Substitutions in an antibody Fv against the protease Prp

The target is the ribosomal-processing cysteine protease Prp from Vagococcus fluvialis.

Target sequence: MIKAIFNIDRNLQHLTTDFTYTIMGHANHGEYGHDIVCAAVSALTASISNELIKSVPEELQEVDFTDGFVRVKLKLPNELILKDTFKVNYSIKLFSMLLGNMKQLSNEYPLNVSFQSDVKINLDELIQDE

Starting Fv, with heavy (HC) and light (LC) chains each numbered sequentially: VH: QVQLVQSGAEVKKPGASVKVSCKASGYNITDHLMHWVRQAPGQGLEYMGWIYPKDGITNYAQKFQGRVTMTRDTSISTVYMEVRRLRSDDTAVYYCATSLPFLKVWGQGTLVTVSS VL: DIVMTQSPSSLSASVGDRVTITCRASQNILSFLHWYQHEPGKAPKLLIYAASNLAGGVTSRFSGSGSGTDFTLTISTLQPEDFATYYCLQQFFGSSTFGGGTKVDIK

Modelled complex:
């Protein structure tokens, strides 16, 4: 079973939001099925994680990246003071894309992927104008 | 601040076992992997594997599979690494490290000497 | 497992020299490569993470570049405290893997 866990933690006092994803385990889908589901999860996770590392390396608080376990924690400002609005919005979109794709995979392969999220809001509402 | 403090140096005979502890402070060990790395005298750094302290799941580098066991006691924020059936070429400094980020925080190292 | 080929294995240099160290991965690892400095008697010190990002508290004389399979660590102006052994580390698929190291000695 692959477990995909998504969390946000908004700190209105410090004007930041923590975005965390944890993707761990193995699909256990036999010889061929395991390869297909694991390959999809691995490709999505690696591509999105690599883009976050390239675009917002200083906002990455925590990164474990290894086979069978990925955990990434990203701290983004709620309001741009000295930060590039494009990079903040791009990072939120990348997080939202990973979240949405993992949710869809869990619906299509419920015996191989589980999905947990405390994200109750539409992440597009966090996108900063300008 | 995040800190990893390891147990002291050990001298062991061939065939014995050694168990090195790594006590964490400044963060919740259940949120992160703990990695183990060693360096034998005159050799490079060698990756050994990791433990996820939350549930005790481990992953060992192939060279160490079957001889290394990693465990944890989350109530005292501590992980352990044990090497069994020690050989002279297991003489090394053993390090724990955690990702905050990318193996940035390291313990001070524990010298294990295996001699007859 | 991904094999990391680090070169050179050792080099001699003078204070003020520009030093370049390379690592090649046996397969594409995107940007999941890190550089460490290691002095005898101390824990390894993270210099560069994710190919090109300078770690906090590290002097800007160090820089990293590359992606995919070929990666480079550069010391722009070697200082006395930079005589140490340098390692690359990949953390992509499989077990993490260090390169063989590059010992930088005083000429």
């Amino acid at each position: 079973m692959i477990k995909a866990i998504f969390n946000i933690d908004r700190n209105l006092q410090h004007l930041t939001t923590d975005f965390t994803y944890t993707i761990m385990g193995h699909a256990n889908h036999g010889e061929y099925g395991h390869d297909i589901v694991c390959a999809a999860v691995s490709a999505l996770t690696a591509s999105i994680s690599n883009e976050l590392i390239k675009s917002v390396p200083e906002e990455l608080q925590e990164v474990d990246f290894t086979d069978g376990f990925v955990r990434v924690k990203l701290k983004l400002p709620n309001e741009l003071i000295l930060k590039d609005t494009f990079k903040v919005n791009y990072s939120i979109k990348l997080f939202s894309m990973l979240l949405g794709n993992m949710k869809q995979l869990s619906n299509e392969y419920p015996l191989n992927v589980s999905f947990q999220s405390d994200v109750k809001i539409n992440l597009d509402e966090l996108i900063q104008d300008e | 601040q995040v800190q990893l403090v390891q147990s002291g140096a050990e001298v062991k005979k061939p065939g014995a076992s050694v168990k090195v502890s790594c006590k964490a402070s400044g963060y919740n060990i259940t949120d992160h992997l703990m990695h183990w790395v060693r360096q034998a005298p005159g050799q490079g750094l060698e990756y050994m594997g990791w433990i996820y302290p939350k549930d005790g799941i481990t992953n060992y580098a192939q060279k160490f599979q079957g001889r290394v066991t990693m465990t944890r006691d989350t109530s005292i924020s501590t992980v352990y690494m044990e090497v069994r059936r020690l050989r002279s070429d297991d003489t090394a400094v053993y390090y724990c490290a955690t990702s905050l980020p990318f193996l940035k925080v390291w313990g001070q190292g524990t010298l294990v000497t295996v001699s007859s | 497992d991904i094999v990391m080929t680090q070169s050179p294995s050792s080099l001699s240099a003078s204070v003020g020299d520009r030093v370049t160290i390379t690592c090649r991965a046996s397969q594409n690892i995107l940007s999941f490569l890190h550089w460490y400095q290691h002095e005898p008697g101390k824990a390894p010190k993270l210099l560069i993470y994710a190919a090109s990002n300078l770690a906090g508290g590290v002097t800007s004389r160090f820089s990293g570049s590359g992606s995919g399979t070929d990666f480079t660590l550069t010391i722009s102006t070697l200082q006395p405290e930079d005589f140490a052994t340098y390692y690359c580390l990949q953390q992509f698929f499989g077990s993490s893997t260090f390169g063989g190291g590059t010992k930088v000695d005083i000429k």

All structures and binding changes described here are computed predictions, not laboratory measurements.

Step 1. With HC P101Q + LC Y49M + LC F92V, the Fv is predicted to bind far worse than the starting design. Originally, HC Pro101 in CDR-H3 rests on target Val63, framework LC Tyr49 lies against target Pro57 and hydrogen-bonds to its backbone, and LC Phe92 in CDR-L3 makes only light contacts. Methionine cannot supply the tyrosine's hydroxyl, and glutamine may loosen a loop that proline stiffens. The variant cannot be placed reliably on the target, however, and no single substitution can be blamed. The starting design remains the running best.

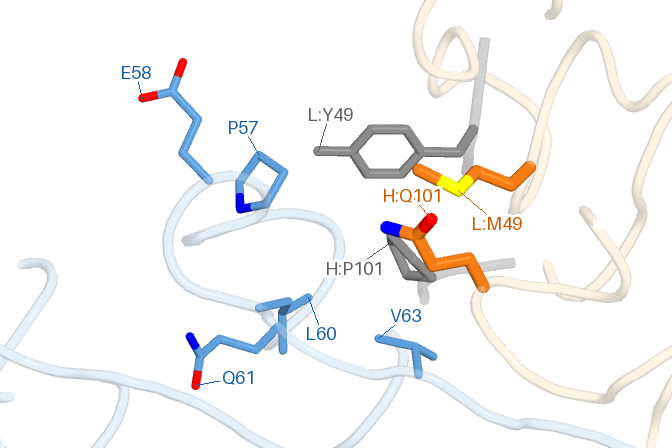
HC P101Q and LC Y49M near target Pro57, Gln61 and Val63, with old side chains gray, new ones orange and target residues blue. Throughout, dashed lines are the polar contacts of just the one model drawn; the discussion ignores those that don't recur across predictions.

Step 2. HC F102I + LC N53Y is strongly disfavored by the calculation and is dropped. HC Phe102 covers a hydrophobic patch formed by target Ile53 and Val63, while LC Asn53 in CDR-L2 meets target Pro57. The smaller, branched isoleucine may cover that patch poorly, or tyrosine may crowd the proline. With no dependable model of the new complex, either could be responsible.

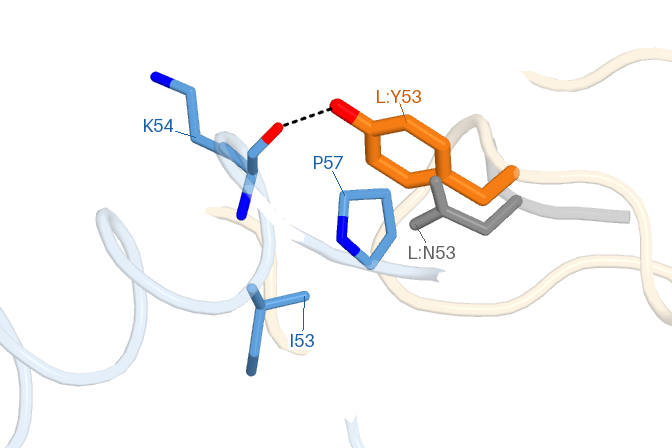
LC N53Y beside target Ile53, Lys54 and Pro57.

Step 3. HC H32N + HC I57V is predicted to bind better and becomes the running best. HC His32 in CDR-H1 sits against target Glu62 and hydrogen-bonds to target Asp64, whereas asparagine only brushes them. In CDR-H2, HC Val57 gives up a marginal contact with target Met24. The gains lie elsewhere: HC His35 now hydrogen-bonds to target Asp64, and LC Phe92 settles onto target Ala46. The smaller side chains may let the Fv seat differently, though their contributions cannot be separated.

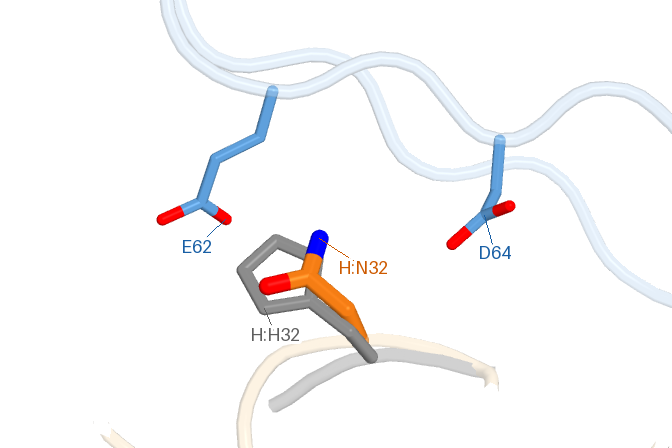
HC H32N beside target Glu62 and Asp64.

Step 4. HC K104A + LC S96T leaves predicted binding about the same. Neither lysine nor alanine at HC 104 in CDR-H3 keeps a contact with the target. In CDR-L3, LC Thr96 turns the serine's glancing contact with target Thr66 into a hydrogen bond, but the pair shows no net benefit and is not kept.

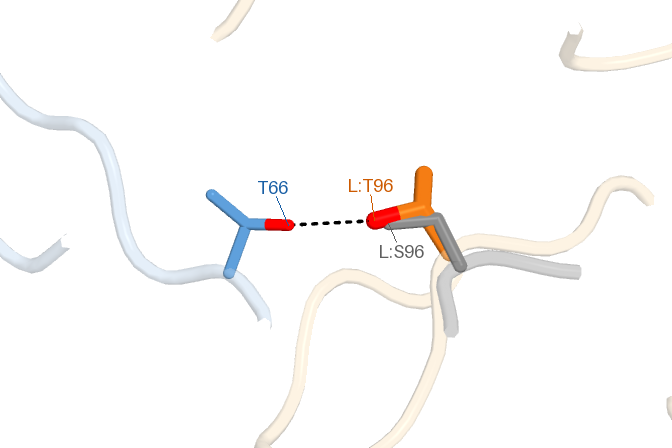
LC S96T next to target Thr66.

Step 5. The calculation is essentially indifferent to HC V57A. Neither side chain engages the target consistently, which probably explains why trimming this CDR-H2 position matters so little. The running best keeps valine.

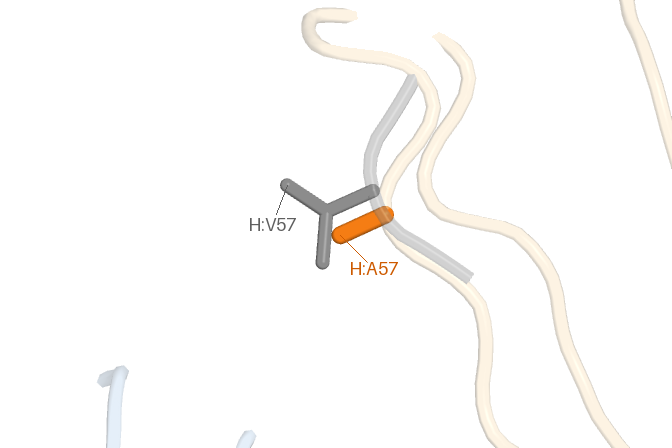
HC V57A, with no target residue close enough to be drawn.

Step 6. With HC S99D + LC F32Y, the modelled interface deteriorates sharply, and both are discarded. HC Ser99 in CDR-H3 hydrogen-bonds to target Asp64 and to the backbone of target Val63, so aspartate would put one carboxylate beside another. LC Phe32 in CDR-L1 nestles among target Ser49, Asn50, Ile53 and Phe65, where an added hydroxyl may lack room or a partner. Both explanations are inferences from the old contacts, since the variant has no well-defined binding mode.

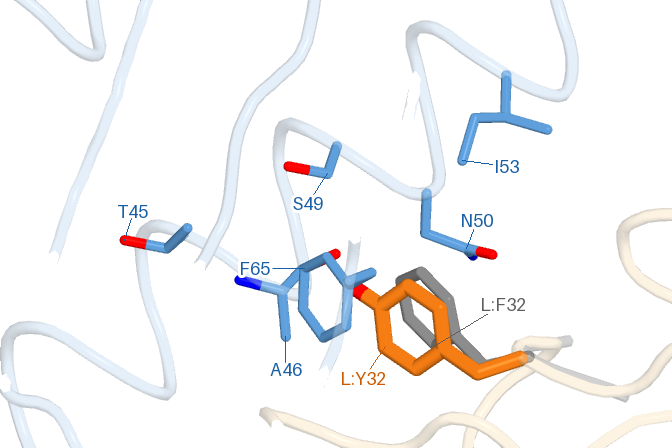
LC F32Y, laid onto the earlier design's pose, among target Ser49, Asn50, Ile53 and Phe65.

Step 7. HC S99Y alone is predicted to bind far more weakly, so serine stays. Again no reliable complex emerges, but here the loss belongs to one substitution. Serine makes its hydrogen bonds close to the target strand carrying Val63 and Asp64. Tyrosine holds its hydroxyl at the far end of a large ring, which probably cannot fit in that space.

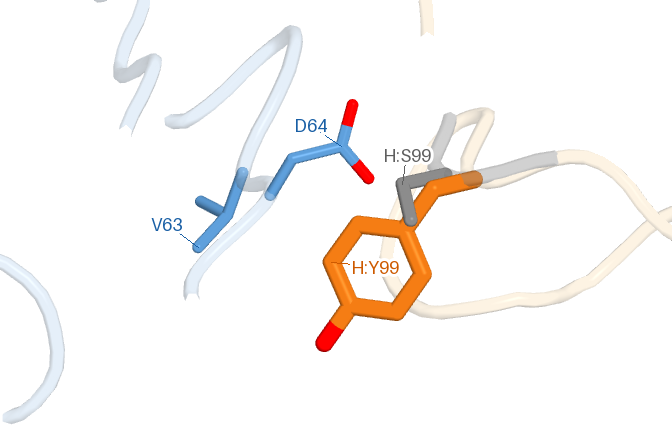
HC S99Y beside target Val63 and Asp64.

Step 8. LC S96T, now on its own, is predicted to bind about as well as the running best and is not adopted. The hydrogen bond to target Thr66 reappears, and LC Phe93 gains packing against target Thr45 and Val70. These contacts do not explain the flat result, a reminder that an extra contact need not be a net gain.

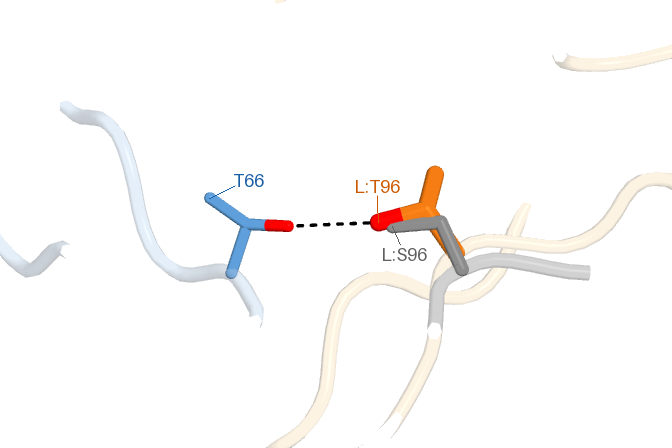
LC S96T with target Thr66.

Step 9. LC L30I + LC S31E is disfavored by the calculation and set aside. LC Leu30 in CDR-L1 lies on a target helix at Ala46 and Asn50. Isoleucine only grazes the latter, and LC Phe92 also loses its packing on target Ala46. LC Glu31 skims target Asn50, as serine does, and reaches target Lys54 without forming a salt bridge. Looser packing on the helix is a plausible cause, perhaps because isoleucine branches nearer the backbone, but the glutamate may contribute too.

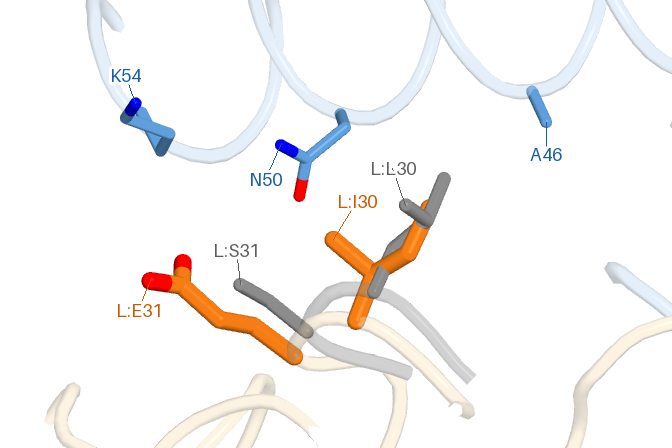
LC L30I and LC S31E near target Ala46, Asn50 and Lys54.

Step 10. For HC D55S + HC P101S + LC F92L, predicted binding is much weaker, and the running best stands. HC Ser55 in CDR-H2 loses only a faint contact with target Met24. HC Pro101 fits against target Glu62 and Val63, whereas serine merely brushes target Gln61. LC Leu92 keeps the phenylalanine's contact with target Phe65 but loses target Ala46, and HC Ser99 loses its bond to the target Val63 backbone. HC Asp31 trades its proximity to the like-charged target Glu62 for packing on target Arg71, which apparently cannot offset the thinner packing in both CDR3 loops.

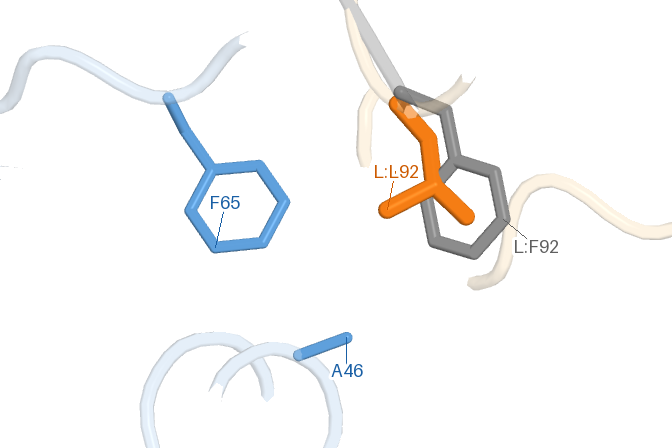
LC F92L beside target Ala46 and Phe65.

Step 11. The calculation strongly disfavors HC F102V + LC S31P + LC F92Y, and none is carried forward. HC Phe102 contacts target Ile53, Leu60 and Val63, a patch that valine is probably too short to span, and shares a main-chain hydrogen bond with the last. Proline could distort CDR-L1, where LC Ser31 lightly touches target Asn50. Tyrosine at LC 92 adds a polar group to a ring lying against target Ala46 and Phe65. The variant's placement is too uncertain to distinguish these possibilities.

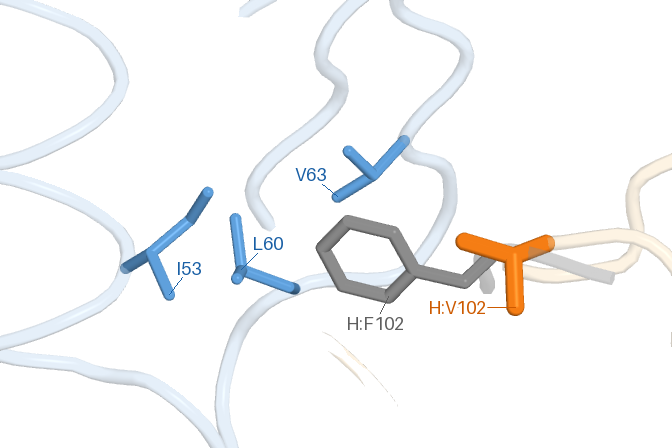
HC F102V with target Ile53, Leu60 and Val63.

Step 12. HC S99R + LC S96K is predicted to bind far worse and is rejected. Positive charges might seem suited to an acidic target strand, but HC Ser99 is already within hydrogen-bonding distance of target Val63 and Asp64, and LC Ser96 borders target Thr66. No trustworthy complex is obtained. Excess bulk is a likely reason, consistent with step 7, although either substitution could be at fault.

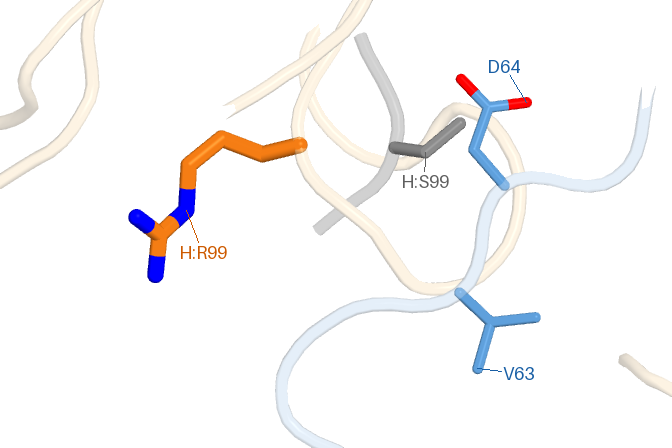
HC S99R beside target Val63 and Asp64.

Step 13. With HC I29F, the modelled interface improves, giving a new running best. Neither residue at this CDR-H1 position holds a contact with the target, so the effect is presumably indirect. The position usually points into the antibody, where phenylalanine may support the loop differently. Nearby HC Asp31 now lies against target Arg71 and is no longer close to target Glu62, a better arrangement for an acid. The gain comes despite the loss of hydrogen bonds between the HC Leu33 backbone and target Asp64, and between HC Ser99 and the target Val63 backbone.

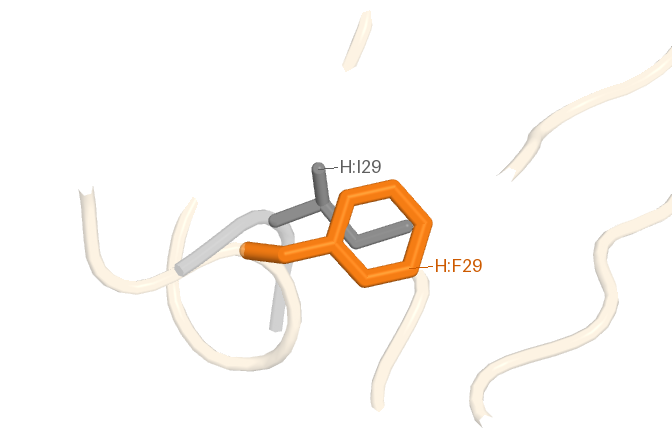
HC I29F, with no target residue near enough to be shown.

Step 14. LC G94S + LC S95R + LC S96T is predicted to bind more tightly and is kept. Where glycine only grazes the target, LC Ser94 uses its backbone to hydrogen-bond to target Thr66 and the main chain of target Asp67. LC Arg95, replacing a serine with no lasting contact, touches both lightly without a salt bridge, and LC Thr96 again bonds to target Thr66. HC Trp50 and HC Asn59 also gain hydrogen bonds to target Asp67, the former to its backbone, and HC Phe102 regains target Leu60. Since LC S96T alone is neutral in step 8, the benefit probably involves its neighbours reshaping CDR-L3, though no substitution can be singled out.

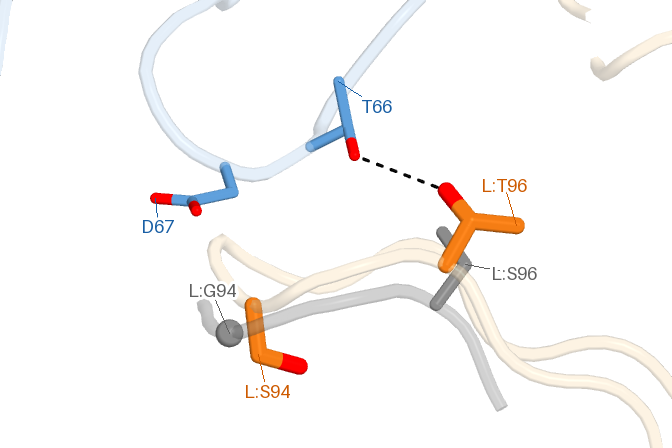
LC G94S and LC S96T beside target Thr66 and Asp67.

The design from step 14 is the best overall and is predicted to bind far better than the start. It carries HC I29F + HC H32N + HC I57V + LC G94S + LC S95R + LC S96T.

Final Fv: VH: QVQLVQSGAEVKKPGASVKVSCKASGYNFTDNLMHWVRQAPGQGLEYMGWIYPKDGVTNYAQKFQGRVTMTRDTSISTVYMEVRRLRSDDTAVYYCATSLPFLKVWGQGTLVTVSS VL: DIVMTQSPSSLSASVGDRVTITCRASQNILSFLHWYQHEPGKAPKLLIYAASNLAGGVTSRFSGSGSGTDFTLTISTLQPEDFATYYCLQQFFSRTTFGGGTKVDIK

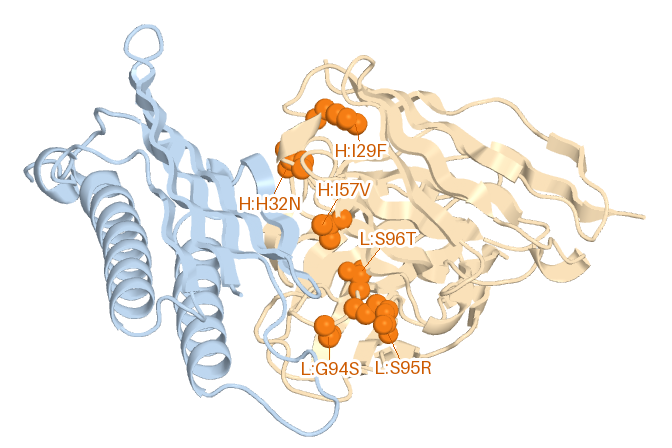
The whole final complex, with the target pale blue, the binder pale orange and side chains that differ from the start as orange spheres.

Against Prp, the predictions favor a binder that follows the target from Glu62 to Asp67 with hydrogen bonds. Compact or uncharged polar side chains suit this stretch: HC His35, HC Ser99 and LC Gln91 surround target Asp64, while HC Asn32, LC Thr96 and HC Asn59 bond to target Glu62, Thr66 and Asp67, respectively. Both CDR3 loops add main-chain pairing, and HC Asp31 forms a salt bridge with target Arg71, perhaps helped indirectly by HC Phe29.

Around these polar contacts, the favored design uses rings. HC Pro101 and HC Phe102 cover target Val63 and its surroundings, LC Phe32, Phe92 and Phe93 meet the target helix and target Phe65, and LC Tyr49 rests on target Pro57. Every variant replacing one of these rings is disfavored, though always alongside other substitutions. LC Phe93 is untested, as are HC Trp50 and HC Tyr52 over target Phe69. The clearest thing to avoid is bulk at HC 99. With less certainty, the predictions also argue against charge there, shrinking HC Phe102, and loosening the fit of LC Leu30 and LC Phe92 on the helix.